# Shaping a minibinder against a periplasmic heavy metal sensor

The surface covered by this binder was largely helical, a stretch of methionine, isoleucine, leucine and alanine side chains bordered by lysines and arginines. It belonged to a periplasmic heavy metal sensor from a Thalassomonas species.

The target sequence, possibly one domain of the protein: MKSIKLKNKFSLILWSLISCFMINTAFAKPPTKNRHHDEMRMFISKLDLSEEQSAQIKAIKAASKEQIKALKGEREEGSKEELESLFTAPTFDEQAFLDLQSKKSEKMNQAALIMAKAKHATYQVLTEEQKQKYAQLKQQHRAKRQEKMANKKNKQANTKSNN

The starting design, a helical minibinder of 85 residues: PSEEEIAEVLEDLAESPAAFLYLFSVILMSDDEEDLESAVEYVEDNGLIDEEVAEELREIIKEDKDKFLDIFDDVLFDFFFENPP

Every structure and binding effect described here was predicted by computation, not measured. Each candidate was made by applying script-chosen replacements to the running best, initially the starting design. Target residues are labelled as such; all others belong to the binder.

## Helices 2 and 5 and their surroundings

The first candidate was E11D/S25W. In helix 1, E11 had rested against target H37 and formed a salt bridge with target R41, while S25 in helix 2 lay against target M108. The pair was predicted to be very damaging, and no reliable bound arrangement emerged. Tryptophan may have been too bulky, or aspartate too short to keep the bridge.

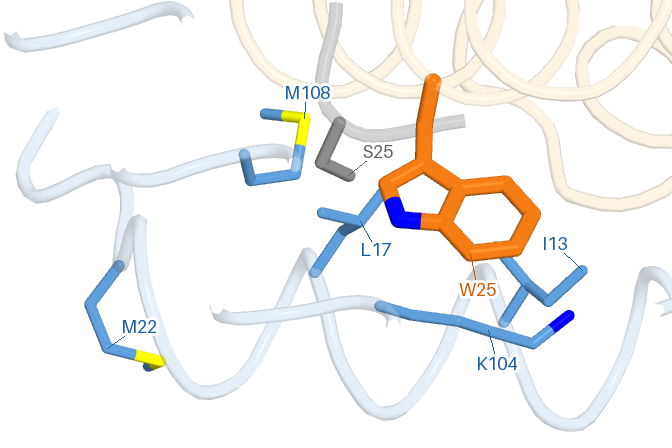
S25W near target M22, K104 and M108, with the old side chain gray, the new one orange and target residues blue. Throughout, dashed lines are the polar contacts of just the one model drawn; only those that persist from model to model count as bonds in the text.

Next came L28D/D73E/P84R. L28 had nestled among target L71, K107, M108 and A111. D73 in helix 5 touched target K65 and paired with target K72, and P84 in the tail grazed target K138. Predicted affinity fell sharply, and the binder could not be placed with confidence. Burying a charge in the leucine's largely nonpolar site was a plausible cause, though not an isolated one.

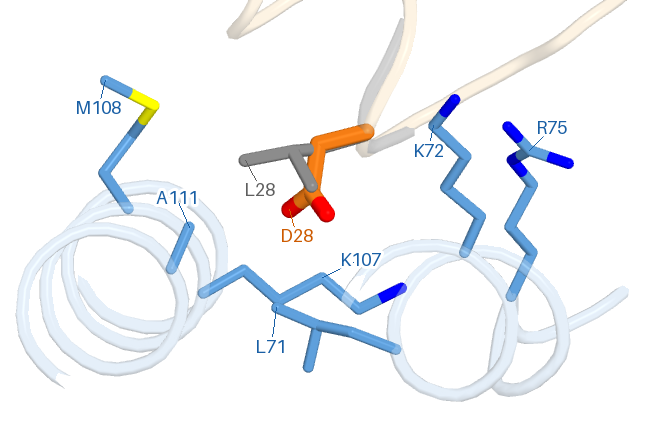
L28D laid onto the earlier design's pose, among target L71, K107, M108 and A111.

E34L/D78E changed a helix 3 residue with no lasting target contact and a helix 5 aspartate that bridged to target R41 and K61. It was predicted to be tolerated, without gain, and was not kept. The binder shifted, E78 lay against target M42, and both bridges disappeared, as did the links from E11 to target R41 and from D70's backbone to target K65. Those polar contacts were apparently dispensable or compensated for.

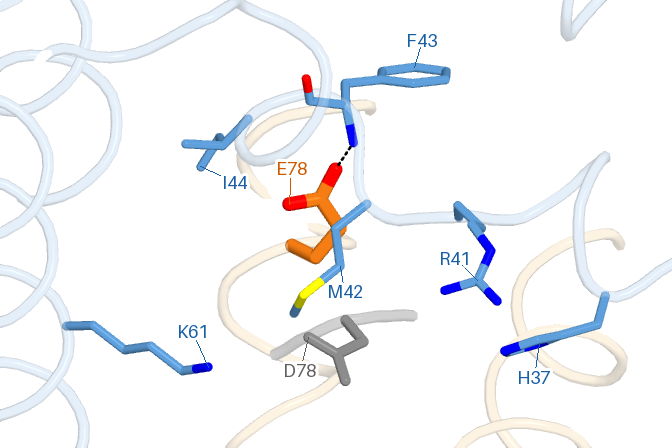
D78E with target R41, M42 and K61.

In F77A/P84L, the tail proline near target K138 was replaced along with a helix 5 ring that pressed on target K61, M115 and A118. This was predicted to destabilize the complex severely, leaving no dependable model of the contacts. Alanine probably left empty much of the space that the ring had filled, although the tail replacement may have contributed.

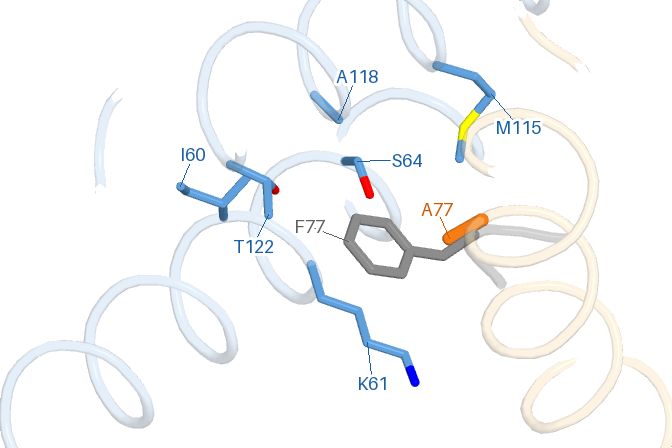
F77A overlaid on the earlier pose, beside target K61, M115 and A118.

L28M/F80V exchanged the leucine beside target L71 and M108 and a helix 5 phenylalanine lying on target M115. The candidate scored far below the running best, and its position on the target was uncertain. Both new side chains were hydrophobic, which suggested that shape also mattered at one or both sites.

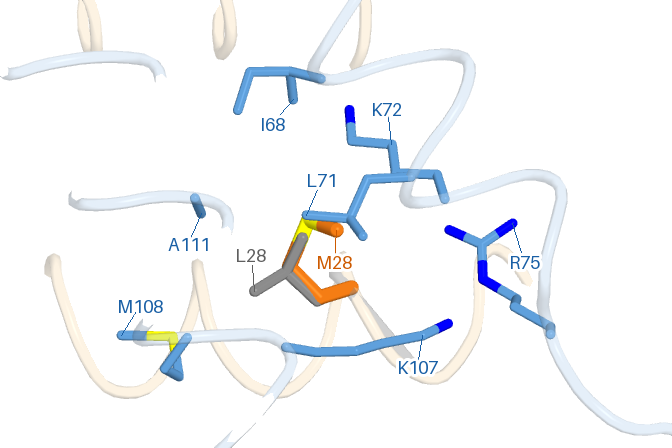
L28M overlaid on the earlier pose, near target I68, L71, M108 and A111.

L28F/P84N altered the same leucine, with its contacts from target L71 to A111, and the proline that brushed target K138. The predicted effect was strongly negative, with no trustworthy placement. A rigid ring may have fitted poorly where a branched leucine had sat, but its effect could not be separated from the asparagine's.

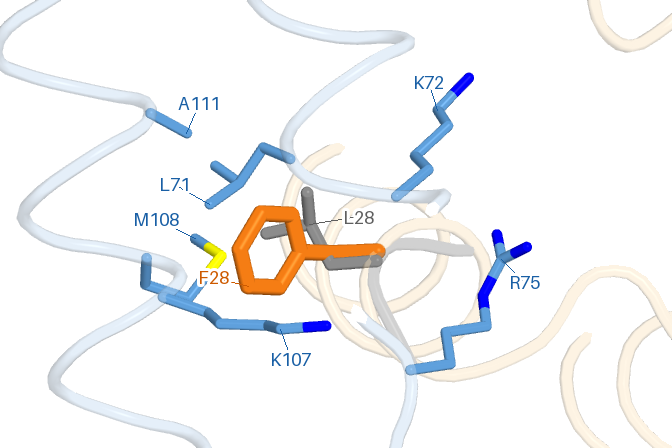
L28F overlaid on the earlier pose, with target L71, K107 and M108.

G47I/F80H involved a loop glycine that skimmed target A28, K29 and P30, and the ring on target M115. Predicted affinity fell. In a shifted complex, I47 only grazed target I23, and H80 only grazed target D38 and K119. Y42 and F77 gained contacts with target L12 and S64, respectively, but F77 left target M115 and F81 left target I44 and T122. The more polar histidine may have loosened helix 5, or losing glycine may have strained the loop.

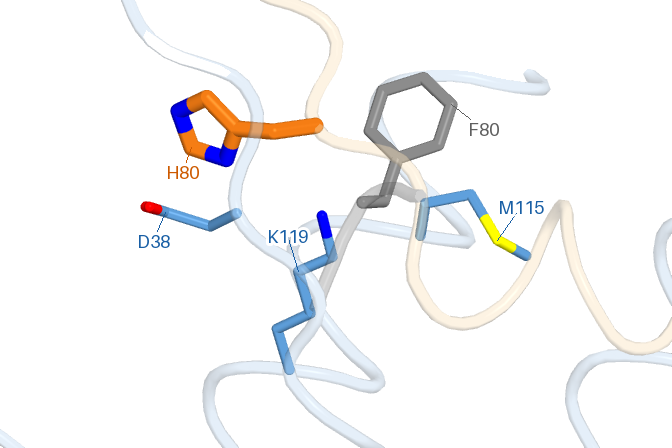
F80H with target D38, M115 and K119.

## Helix 1, the tail and nearby positions

D12E/P84S changed a helix 1 aspartate paired with target R35 and the proline at the edge of target K138. It was predicted to stabilize the complex and became the running best. As the binder shifted, E12 kept the salt bridge and also lay along target R35. S84 hydrogen-bonded to target K119 and, through its backbone, to target K119 and K138, while P85's backbone also reached target K119. A more flexible, polar tail and a longer acid could both have helped.

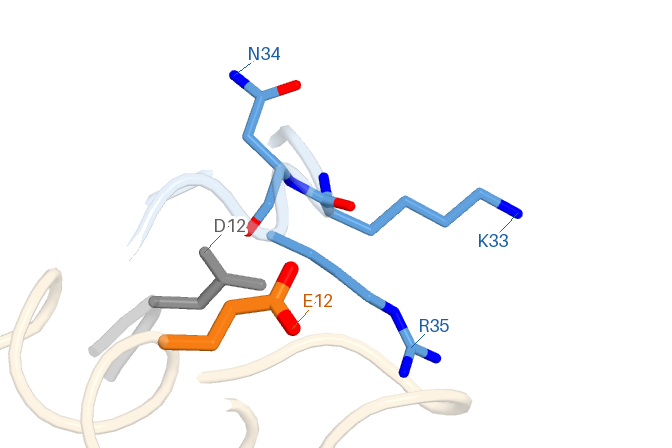
D12E beside target K33, N34 and R35.

The following candidate, E8H/F80I, replaced a glutamate resting on target H37 and the phenylalanine now touching target M115 and A116. It scored below the running best. The binder moved, H8 made only glancing contact with target R41, and I80 retained target M115 alone, while L76 lost target I68. Isoleucine may have been a poor substitute for a broad ring, though H8 could share the blame.

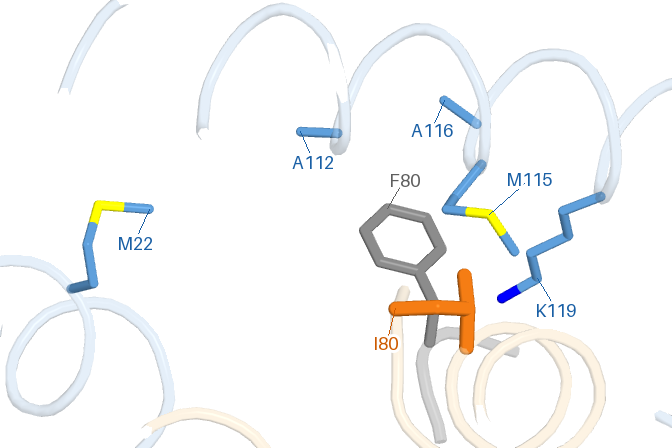
F80I near target A112, M115, A116 and K119.

A7M/A18P/L21V affected two alanines that lightly touched target R41 and I23, respectively, and a leucine set against target I23. Predicted affinity was about unchanged, so the running best stayed. M7 still only brushed target R41, P18 brushed target W15, V21 met target F21 and M22, and F80 gained target K119. These changes seemed to trade one set of peripheral contacts for another.

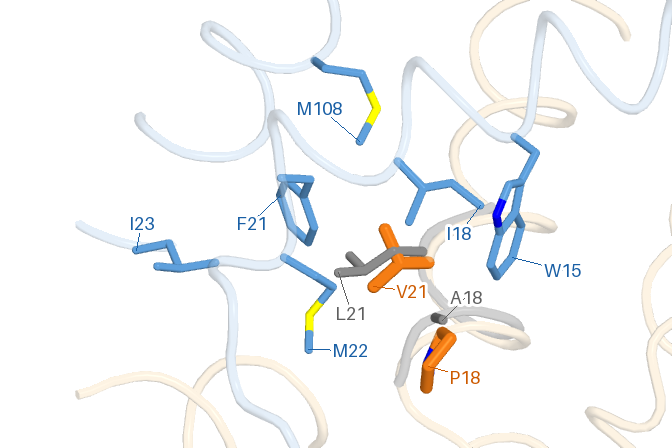
L21V and A18P with target W15, F21, M22 and I23.

## The end of helix 5 and the flanking helices

D78Y/F80Y put tyrosines in place of the aspartate bridging to target K61 and the phenylalanine on target M115 and A116. The predicted effect was positive, and both were carried forward. Y78 lay against target M42, I44 and K61 and hydrogen-bonded to that lysine, while Y80 kept target M115. With the accompanying shift, D74 paired with target K61 and F77 reached target I60, although E11 lost its bridge to target R41 and D74 its packing against target K65. Y78 plausibly helped by covering nonpolar surface while retaining a polar link.

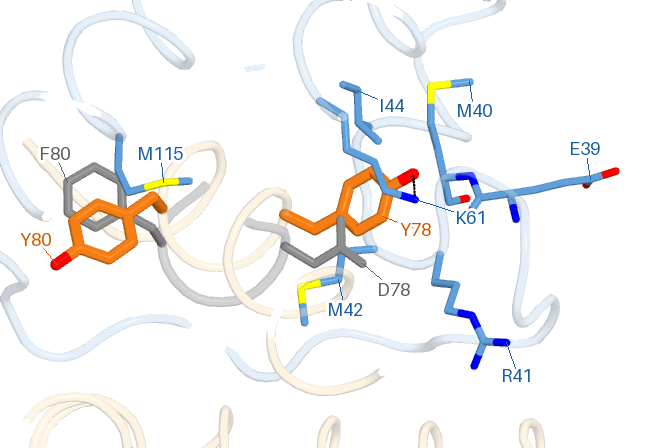
F80Y and D78Y with target M42, I44, K61 and M115.

E3L/E4D lay at the start of helix 1, where E3 had no persistent partner and E4 scarcely reached target H37. The candidate scored about level with the running best and was set aside. Neither new residue held a target contact, which probably explained the indifference.

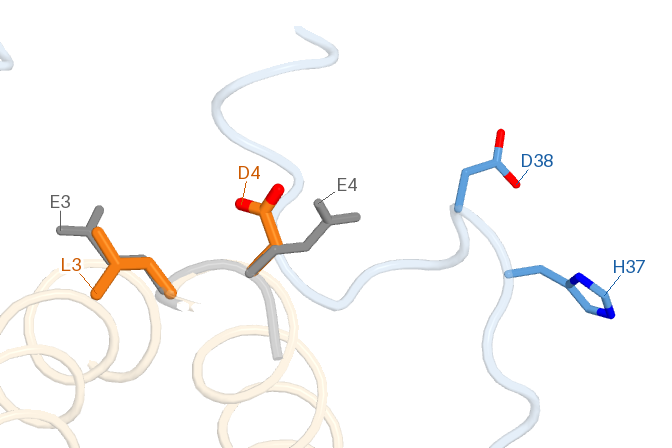
E3L and E4D with target H37 and D38.

In E11D/L28Y, the glutamate being replaced had no regular contact by this stage, whereas the leucine still sat against target L71, M108 and A111. Predicted affinity dropped steeply, and no convincing bound position was found. That difference in contacts pointed toward the larger, more polar tyrosine, although aspartate could also have weakened helix 1.

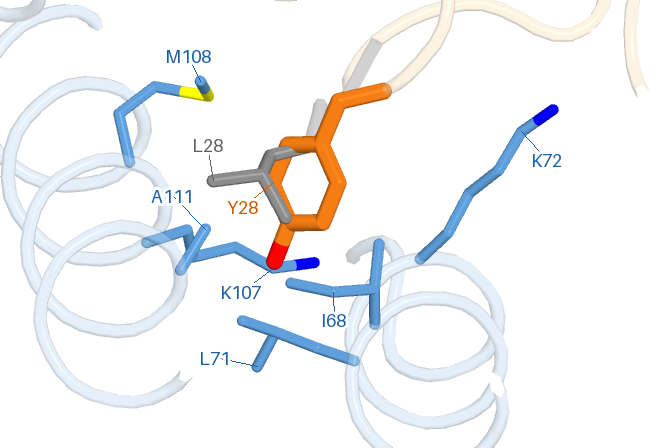
L28Y among target I68, L71, M108 and A111.

Y22K/E82L replaced a helix 2 tyrosine without a steady partner and a helix 5 glutamate that touched target M42 and F43, hydrogen-bonding to the latter's backbone. It was predicted to be advantageous and became the running best. K22 made no lasting contact, while L82 settled against target F43 and H141. The binder shifted, giving E4 and E11 salt bridges to target R41 and E56 one to target R35, while F77 lost target I60. Leucine likely suited its aromatic neighbours, though the distant bridges may also have counted.

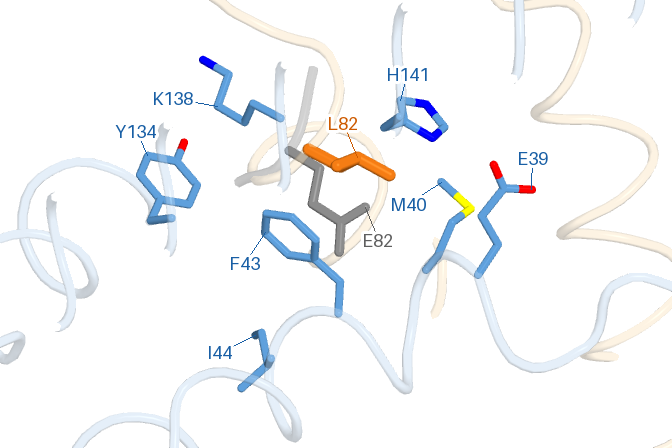
E82L near target F43, Y134, K138 and H141.

## The nonpolar patches and their charged rim

L28E/S84K changed two residues whose backbones hydrogen-bonded to the target. L28 bonded to target R75 and K107 from its usual nonpolar site, and S84 to target K119 and K138. The combination was predicted to be highly damaging, and the contacts could not be modelled reliably. Glutamate would be costly to bury, and lysine might have been repelled by the two target lysines.

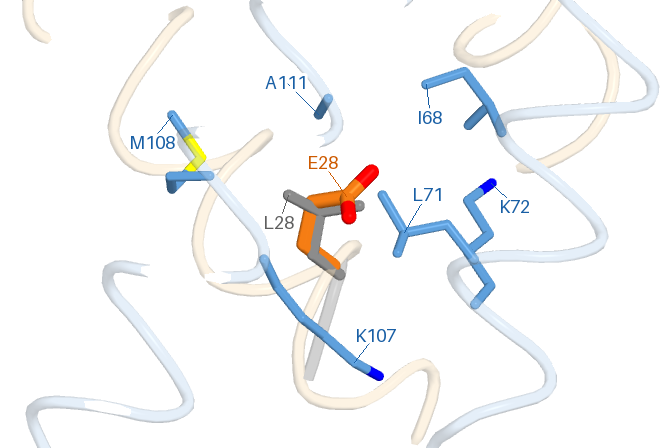
L28E overlaid on the earlier pose, beside target L71, K107, M108 and A111.

E8S/P17D/F79Y replaced residues that leaned on target H37, R145 and M40, respectively. Predicted affinity rose, and all three replacements were kept. S8 hydrogen-bonded to the backbone of target R35 and H37, D17 formed a salt bridge with target R145, and Y79 stayed on target M40. A7 gained packing against target R41, and E11 bonded to the backbone of target M40 and R41, while I27 lost target K72 and N83 its bond to target R145. Better polar pairing along the rim was a likely reason.

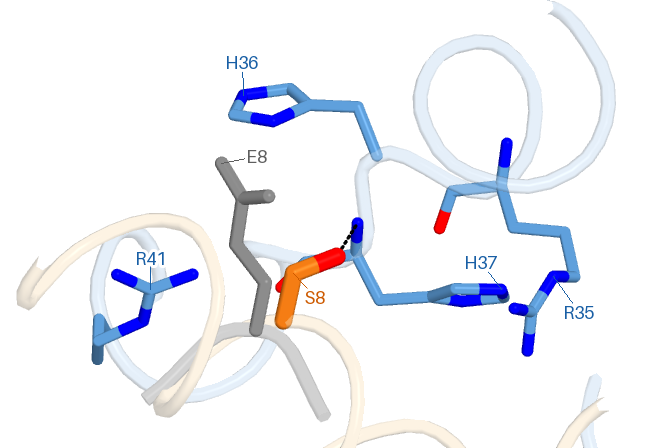
E8S with target R35, H36, H37 and R41.

D32L/F77E exchanged a loop aspartate paired with target K80 and the ring now surrounded by target I57, K61, M115, A118 and T122. It scored far below the running best and yielded no credible bound arrangement. A charge in the ring's mostly hydrophobic site was the likeliest problem, perhaps compounded by removing the salt bridge.

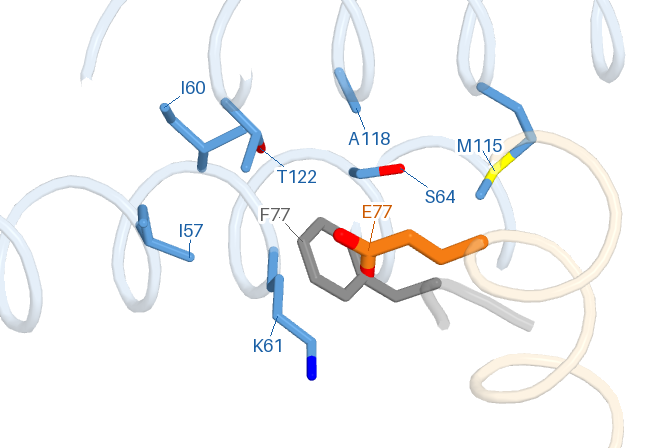
F77E among target I57, K61, M115, A118 and T122.

## The interface as a whole

The best design overall carried E8S/D12E/P17D/Y22K/D78Y/F79Y/F80Y/E82L/P84S. It scored far above the start, and its interface was predicted with confidence.

Its sequence: PSEEEIASVLEELAESDAAFLKLFSVILMSDDEEDLESAVEYVEDNGLIDEEVAEELREIIKEDKDKFLDIFDDVLFYYYFLNSP

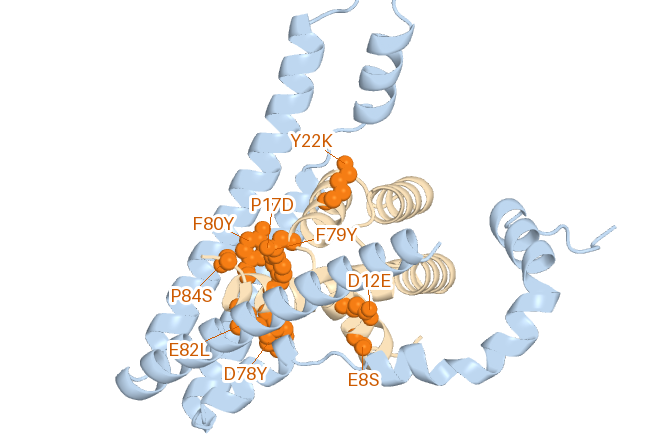
The final complex, with the target pale blue, the binder pale orange and side chains that differ from the start as orange spheres.

The predictions favored two hydrophobic anchors. In helix 2, F24 and L28 together covered target I68, L71, M108 and A111. In helix 5, L76, F77 and F81 spanned target I68, M115, T122 and I44. Around them, the better designs had an aromatic ring at 80, tyrosine at 78 and leucine at 82.

At the rim, the predictions favored acids facing the target's basic residues, such as E12 with target R35 and D17 with target R145, along with small hydrogen-bonding serines at 8 and 84. Because replacements always came in groups, each positional preference remained an inference.

The clearest things to avoid were replacing L28, even with another hydrophobic residue, and making F77 small or charged, since every such candidate was predicted to bind far more weakly. The predictions also argued, less directly, against valine, isoleucine or histidine at 80, tryptophan at 25, aspartate at 11 and a positive charge at 84.